Engineer: A proline juts from a helical stretch of our target, an ABM domain-containing protein from Alphaproteobacteria.

The target sequence is: MSERISLVAYLQAKPGKEQKLVDTLLSLVGPTRQEAGCIDYHLHRSNEDPRRFMFYENWHSKKDLDDHLAKPHLVPLLSRTDELLDGEIELELFTMLSEAPV

The starting minibinder is: DEEEEEEEEEAIEKLVEEMREAFSSVEELREELGEEISSEETEELIEAAVEEIGAEFPPEKVKRAARRFLRNYRRLMRYLNR

This is the structural model for those sequences.
Amino acid sequence: MSERISLVAYLQAKPGKEQKLVDTLLSLVGPTRQEAGCIDYHLHRSNEDPRRFMFYENWHSKKDLDDHLAKPHLVPLLSRTDELLDGEIELELFTMLSEAPV
Amino acid sequence: DEEEEEEEEEAIEKLVEEMREAFSSVEELREELGEEISSEETEELIEAAVEEIGAEFPPEKVKRAARRFLRNYRRLMRYLNR
């Protein structure tokens, strides 16, 4: 029995690559939400830094998240990180302690 | 530079297309058998897709895109398995 996984992923665009990164990140949203393991998948831009972006995600299980990272719709992002990003994608996993709303 | 960027985007799109075909076939088999594909099987399918695409069009740029994808995928998987 697998527990749900919450995840925050941060991405920092290189100067001048903000729009190309946003377009790439937005292209993930529809296909990702169609994955059976995906509960929530929401892209955000920082109000303080226009080059900083964040996904807030919830998955039915760790395995579902692992499967997501191998999906073909991830290729446009993961094959272009050197072009688009300052640094690496930063992830942090969380366990939801409060119960999901009814 | 603009032409090189367009060729790289075409290679990325080709890689995505080939991986979708490979994953669709495996996903259909999994649904029929009721099993889920492991991370190791997924990595092997990606590697096989890279080899097939690299033999076709355009090989060096497709291989470069695929290796960048695999490097990042492996990094993220190592982090997630801690």
């Amino acid at each position: 029995m697998s527990e749900r996984i919450s995840l925050v992923a941060y991405l920092q665009a290189k100067p001048g690559k903000e729009q190309k990164l946003v377009d790439t990140l937005l292209s993930l949203v529809g296909p990702t939400r169609q994955e059976a393991g995906c509960i929530d998948y929401h892209l955000h831009r920082s109000n303080e830094d226009p080059r900083r972006f964040m996904f807030y995600e919830n998955w039915h299980s760790k395995k579902d998240l692992d499967d997501h990272l191998a999906k073909p719709h991830l290729v446009p992002l993961l094959s272009r990180t050197d072009e688009l990003l300052d640094g690496e994608i930063e992830l942090e996993l969380f366990t939801m302690l409060s119960e999901a709303p009814v | 530079d603009e032409e090189e960027e367009e060729e790289e985007e075409e290679a990325i799109e080709k890689l995505v297309e080939e991986m979708r075909e490979a994953f669709s076939s495996v996903e259909e088999l999994r649904e029929e058998l009721g099993e889920e594909i492991s991370s190791e099987e997924t990595e092997e399918l990606i590697e096989a897709a890279v080899e097939e695409i690299g033999a076709e069009f355009p090989p060096e740029k497709v291989k470069r895109a695929a290796r960048r994808f695999l490097r990042n995928y492996r990094r993220l998987m190592r982090y997630l398995n801690r």

What surrounds that proline?

Analyst: The target's P72 lies near its hydrophobic L69, V75 and L78, with L91 and L93 on a neighboring strand. The binder meets this surface with its first and third helices. All structures and outcomes here are computed, with nothing measured in an assay.

Engineer: The first trial is R68H, in the binder's third helix, where arginine rests against the target's S79.

Analyst: Predicted binding is weaker. Histidine keeps that contact and hydrogen-bonds to the target's D82, so the contacts don't explain the loss.

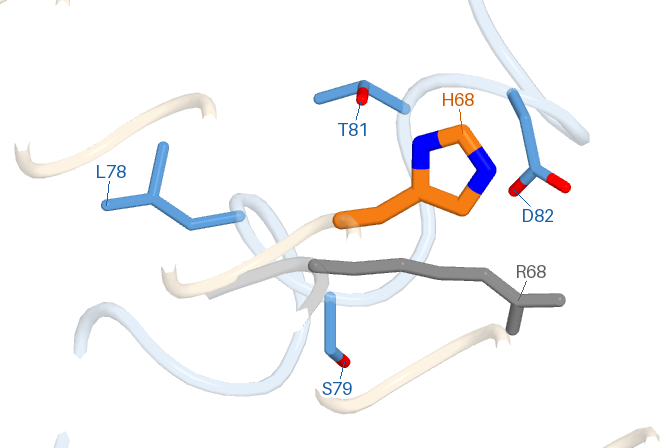
R68H near target S79 and D82, with the old side chain gray, the new one orange and target residues blue. Throughout, dashed lines are the polar contacts of just the one model drawn; the text follows the consensus of the predictions, so the two can differ.

Engineer: What about M19K/L76R? Binder M19, in the first helix, touches target V75; binder L76, in the third, touches target L69 and L91.

Analyst: The modelled interface deteriorates sharply, and no reliable pose emerges. Both replacements bring charge to hydrophobic surfaces, probably at a cost in lost hydration.

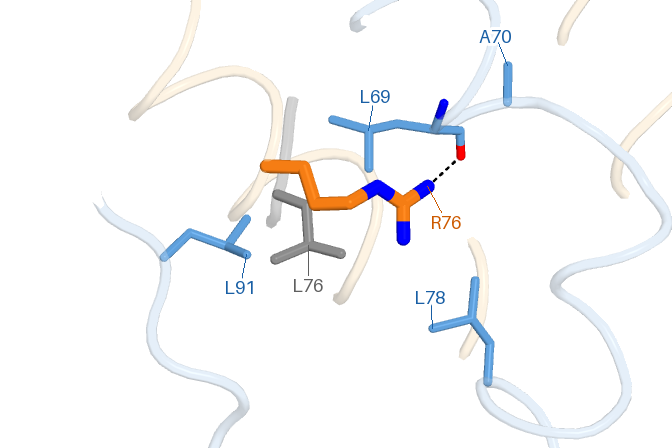
L76R with target L69, L78 and L91.

Engineer: And R68S/L76M, at binder positions facing the target's S79 and its L69 and L91?

Analyst: Computed binding goes up, and both replacements are kept. Serine hydrogen-bonds to the target's L78 backbone, while methionine adds L78 to its packing partners. Either could be responsible.

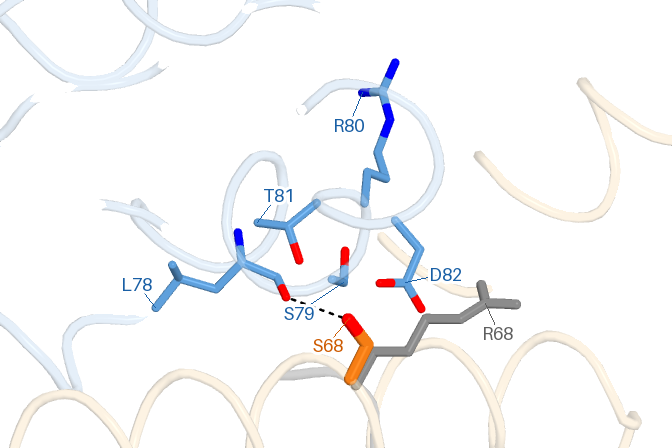
R68S with target L78, S79 and T81.

Engineer: Next is M76R, replacing the methionine against target L69, L78 and L91.

Analyst: It is disfavored by the calculation. Arginine reaches target I89 but leaves L78, and its charge likely suits these leucines poorly.

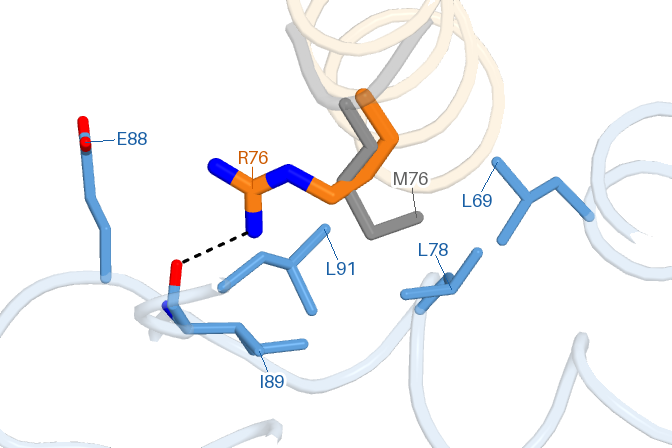
M76R with target L69, L78, I89 and L91.

Engineer: How does N72T/L80V fare? In the third helix, N72 hydrogen-bonds to target T81 and the L78 backbone; L80 lies against target L65, L91 and L93.

Analyst: The pair is predicted to diminish binding. Threonine keeps the bond to T81 but loses the backbone bond, and valine misses L91. Both may be too short.

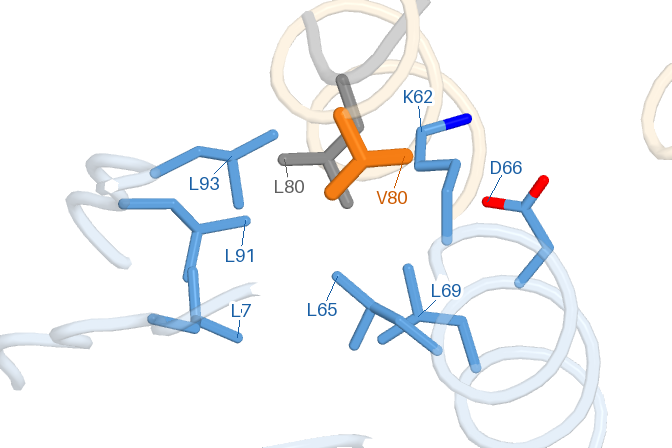
L80V with target L65, L69, L91 and L93.

Engineer: Then Y73F/L80M? The binder's Y73 touches target L69 and A70, and L80 has the same partners as before.

Analyst: Computed binding goes down. Phenylalanine retains only A70, while methionine trades the target's L65, L91 and L93 for D66 and L69. Losing the strand contacts may matter.

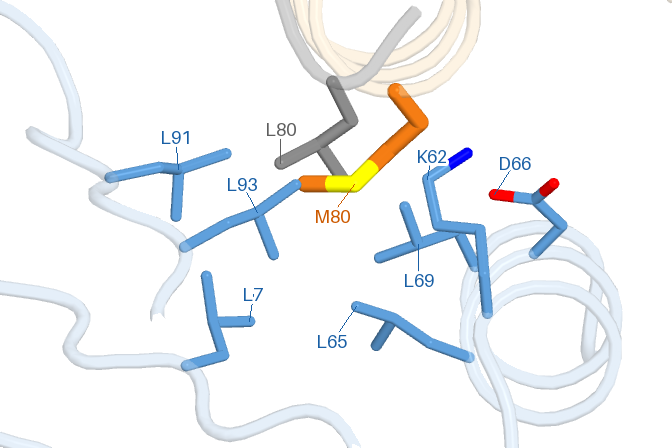
L80M with target D66, L69, L91 and L93.

Engineer: Now V16E, in the first helix, where valine meets target P72 and V75.

Analyst: The modelled interface improves, making this the best design so far. Glutamate keeps both contacts and adds target P76, while binder I12 gains target V75 and S79. Perhaps glutamate's methylene groups do the packing while its charge stays in water.

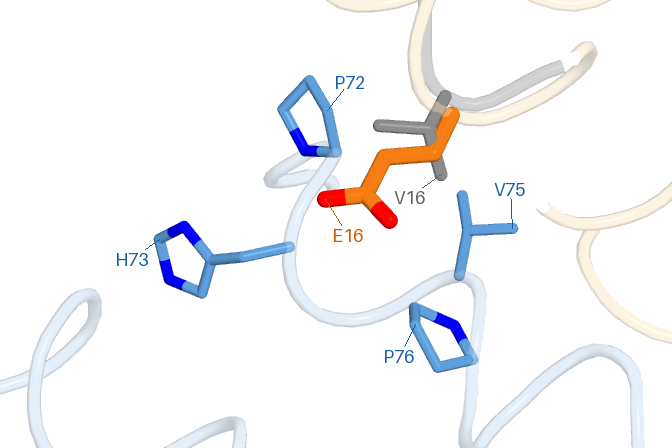
V16E with target P72, V75 and P76.

Engineer: What of Y73F/R75G? Binder Y73 touches target L69 and A70; binder R75 forms a salt bridge with target E88 and a hydrogen bond to the I89 backbone.

Analyst: Predicted binding is much weaker. The pose shifts, phenylalanine only grazes target L69 and L78, and glycine makes no lasting contact. Besides removing the salt bridge, glycine may loosen the helix.

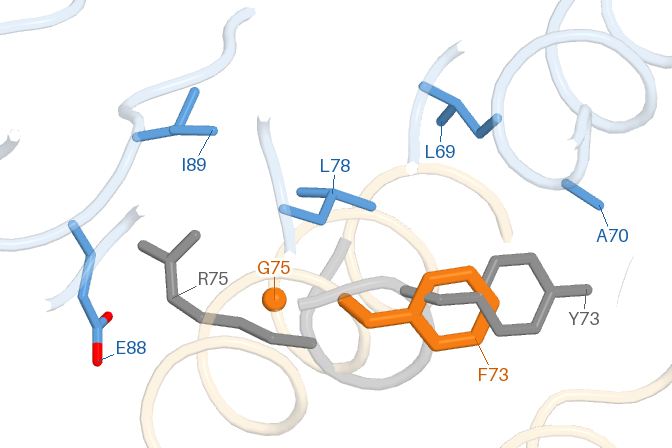
Y73F/R75G with target L69, A70, E88 and I89.

Engineer: Consider M19V/R20Y. Both binder residues contact target P72, and M19 also reaches V75.

Analyst: The calculation strongly disfavors it. Tyrosine stays on P72, but valine keeps only V75, and binder I12 loses target V75 and S79. The first helix seems less well seated.

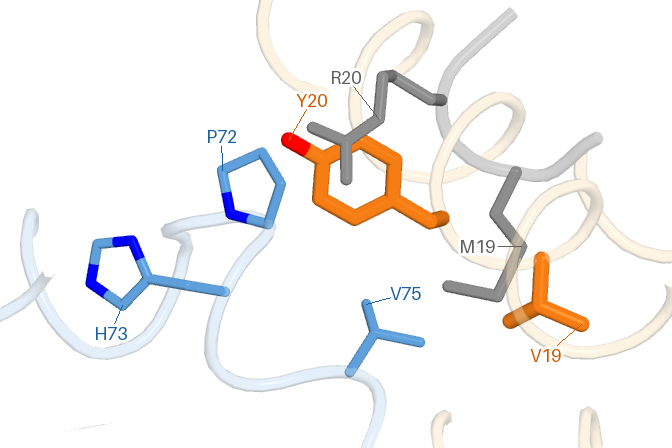
M19V/R20Y with target P72 and V75, the old binder overlaid on the new pose.

Engineer: And R71P/R75H? These third-helix arginines pair with the target's D82 and E88, respectively.

Analyst: Computed binding drops steeply, leaving no dependable pose. Proline probably disrupts the helix, and mostly neutral histidine is a poor substitute in a salt bridge.

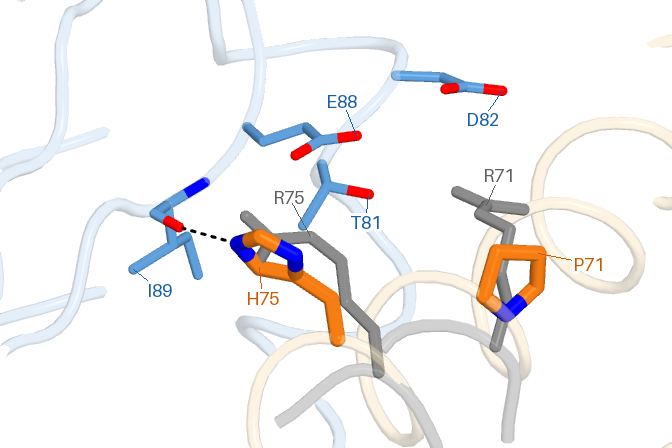
R71P/R75H with target D82 and E88.

Engineer: Next comes M19V/R75N, changing the binder's contacts with target P72 and V75, and with E88 and I89.

Analyst: The modelled interface deteriorates greatly. Valine holds both its partners this time, but asparagine hardly reaches E88. The missing salt bridge is a plausible cause, though valine may contribute.

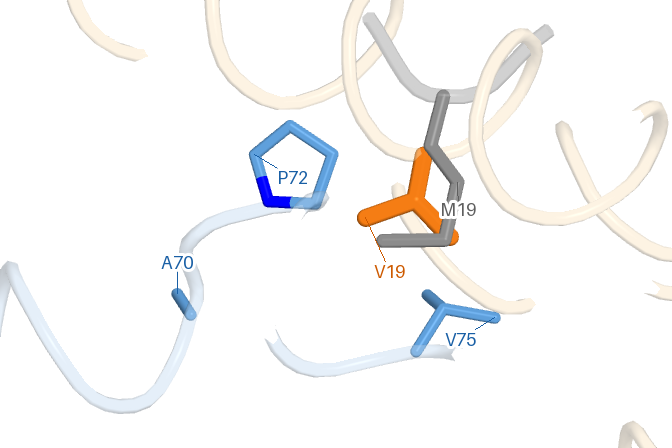
M19V with target P72 and V75.

Engineer: What about T42Q? That second-helix threonine just brushes target A70.

Analyst: It is predicted to diminish binding severely, and no trustworthy pose results. So faint a contact doesn't explain this; a longer side chain might lack room.

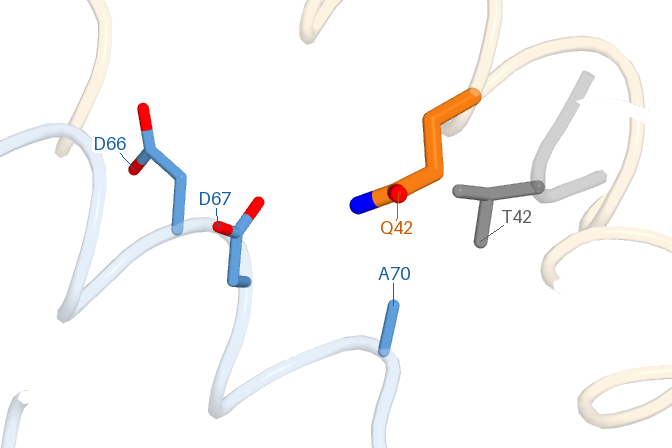
T42Q with target D66, D67 and A70.

Engineer: Then I12Q/E16R? Binder I12 lies against target V75, S79 and R80, and binder E16 against target P72, V75 and P76.

Analyst: Predicted binding is far weaker. The binder shifts, and neither new residue holds onto the target. Glutamine gives up hydrophobic packing, and arginine may be repelled by target R80.

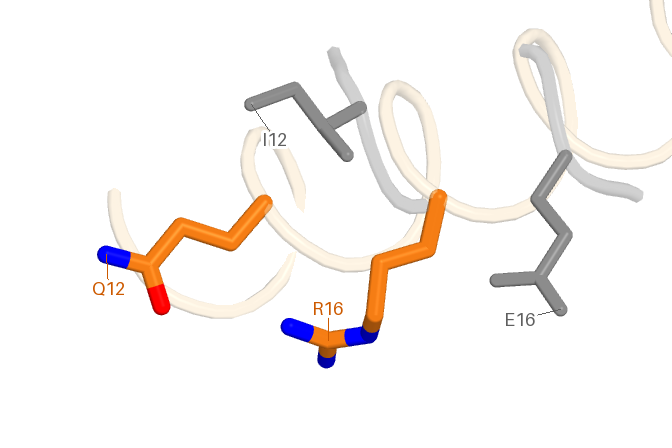
I12Q/E16R with the old binder overlaid on the new pose and no target residue near enough to draw.

Engineer: How about A65Q/L80M? In the third helix, A65's backbone hydrogen-bonds to target S79, while L80 contacts target L65, L91 and L93.

Analyst: It is heavily disfavored by the calculation. Glutamine touches target R80, the bond to S79 disappears, and methionine again misses L91. Binder I12 and L15 also leave target V75, suggesting that glutamine's bulk displaces the first helix.

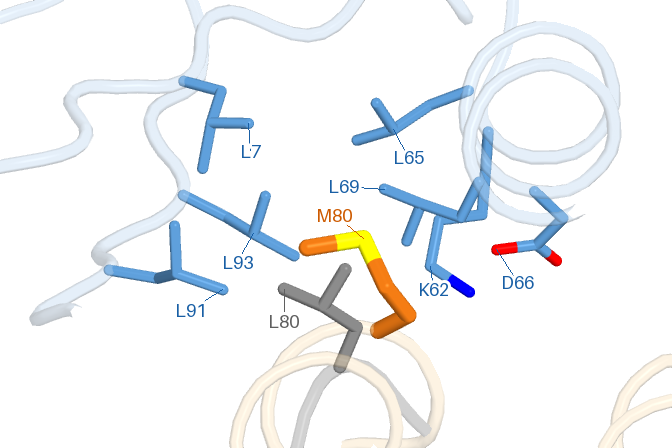
L80M with target L65, L69, L91 and L93.

Engineer: And E60P/M76L? Binder E60 has no lasting target contact; M76 touches target L69, L78 and L91.

Analyst: The modelled interface deteriorates. Proline makes no lasting contact either, and leucine loses L78. That fits a benefit from methionine's reach, although proline could be affecting the third helix.

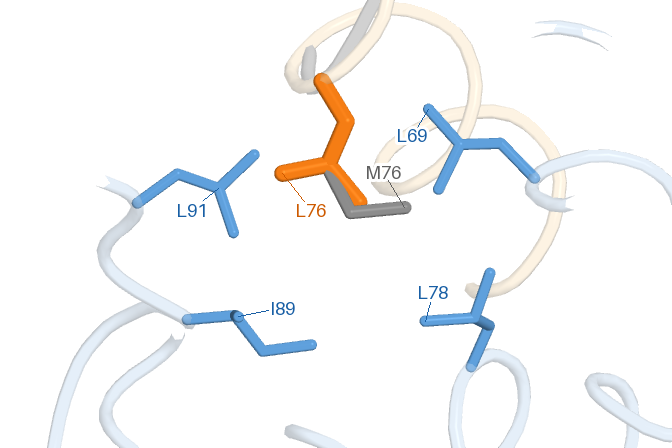
M76L with target L69, L78 and L91.

Engineer: Now M19F/R30K, in the first helix. M19 sits against target P72 and V75, while R30 has no regular partner on the target.

Analyst: This pair is predicted to boost binding and is carried forward. Phenylalanine keeps both contacts, and lysine stays unengaged. An aromatic face plausibly covers the proline better, but its effect isn't isolated.

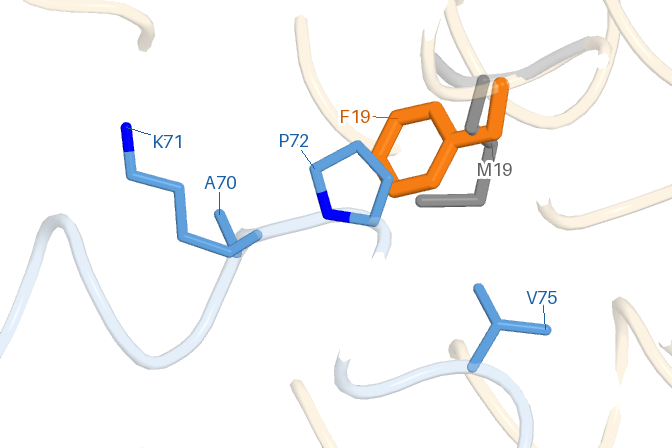
M19F with target P72 and V75.

Engineer: What does L80H do? The binder's leucine now contacts target L65, L69, L91 and L93.

Analyst: Computed binding goes down sharply, with no convincing pose. A polar ring probably fits badly in this leucine-lined hollow.

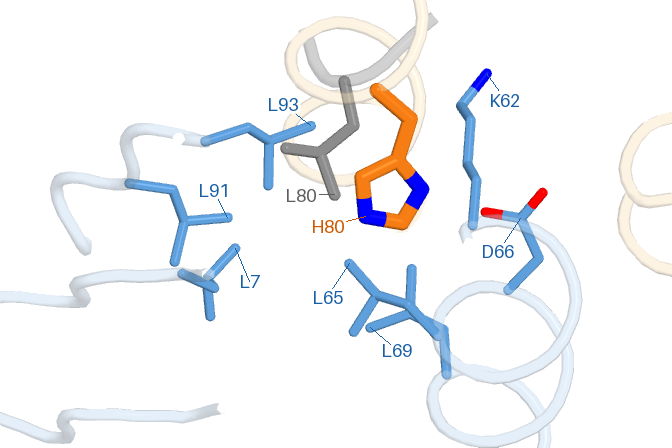
L80H with target L65, L69, L91 and L93.

Engineer: And R20M/E36I? Binder R20 touches target P72, and E36, in a binder loop, forms a salt bridge with target K63.

Analyst: Predicted binding is considerably weaker. Methionine stays on P72, but isoleucine loses K63, and binder F19 slips off P72. Either the lost charge pair or the poorer packing could account for it.

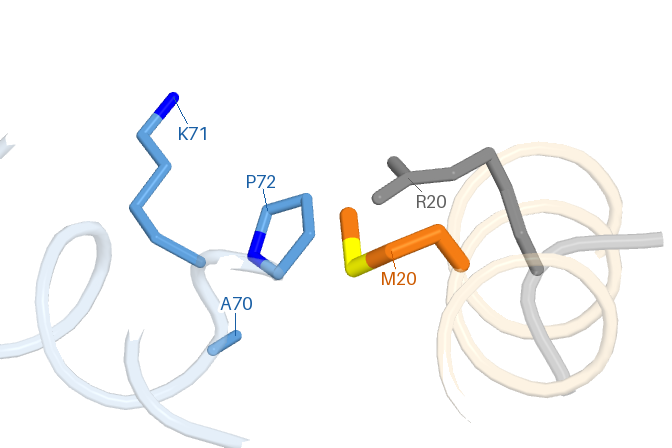
R20M with target A70, K71 and P72, the old binder overlaid on the new pose.

Engineer: Which design comes out best overall?

Analyst: The one carrying V16E/M19F/R30K/R68S/L76M. Its predicted binding is far stronger than the starting design's, and its interface is modelled with confidence.

Its sequence is: DEEEEEEEEEAIEKLEEEFREAFSSVEELKEELGEEISSEETEELIEAAVEEIGAEFPPEKVKRAARSFLRNYRRMMRYLNR

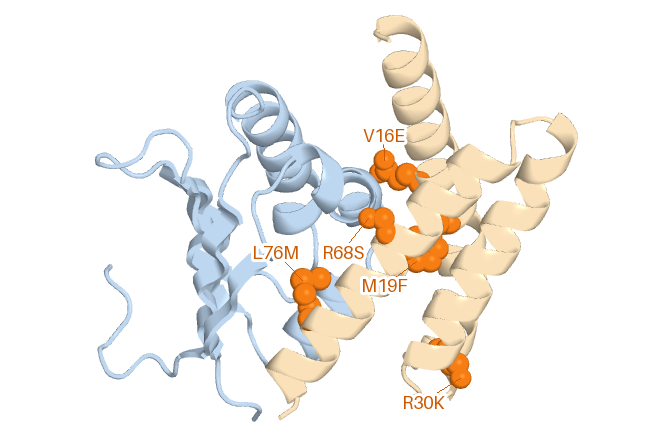
The final complex, with the target pale blue, the binder pale orange and the changed side chains as orange spheres.

Engineer: So what does this target want from a binder?

Analyst: The predictions favor covering two hydrophobic patches. Around the target's P72 and V75, the binder does best with isoleucine at 12, glutamate at 16 and phenylalanine at 19. On the target's L65, L69, L78, L91 and L93, the preferred binder residues are methionine at 76 and leucine at 80, with Y73 alongside.

Between those patches, the favored design has small residues at binder 65 and 68, and its N72 hydrogen-bonds to target L78 and T81. At the rim, binder R71, R75 and E36 pair with target D82, E88 and K63. Much of this evidence comes from paired replacements, so individual roles remain inferences.

The calculations argue against arginine at binder 76, histidine at 68 or 80, and glutamine at 42. More tentatively, they favor keeping the rim's salt bridges and avoiding proline or glycine in the third helix.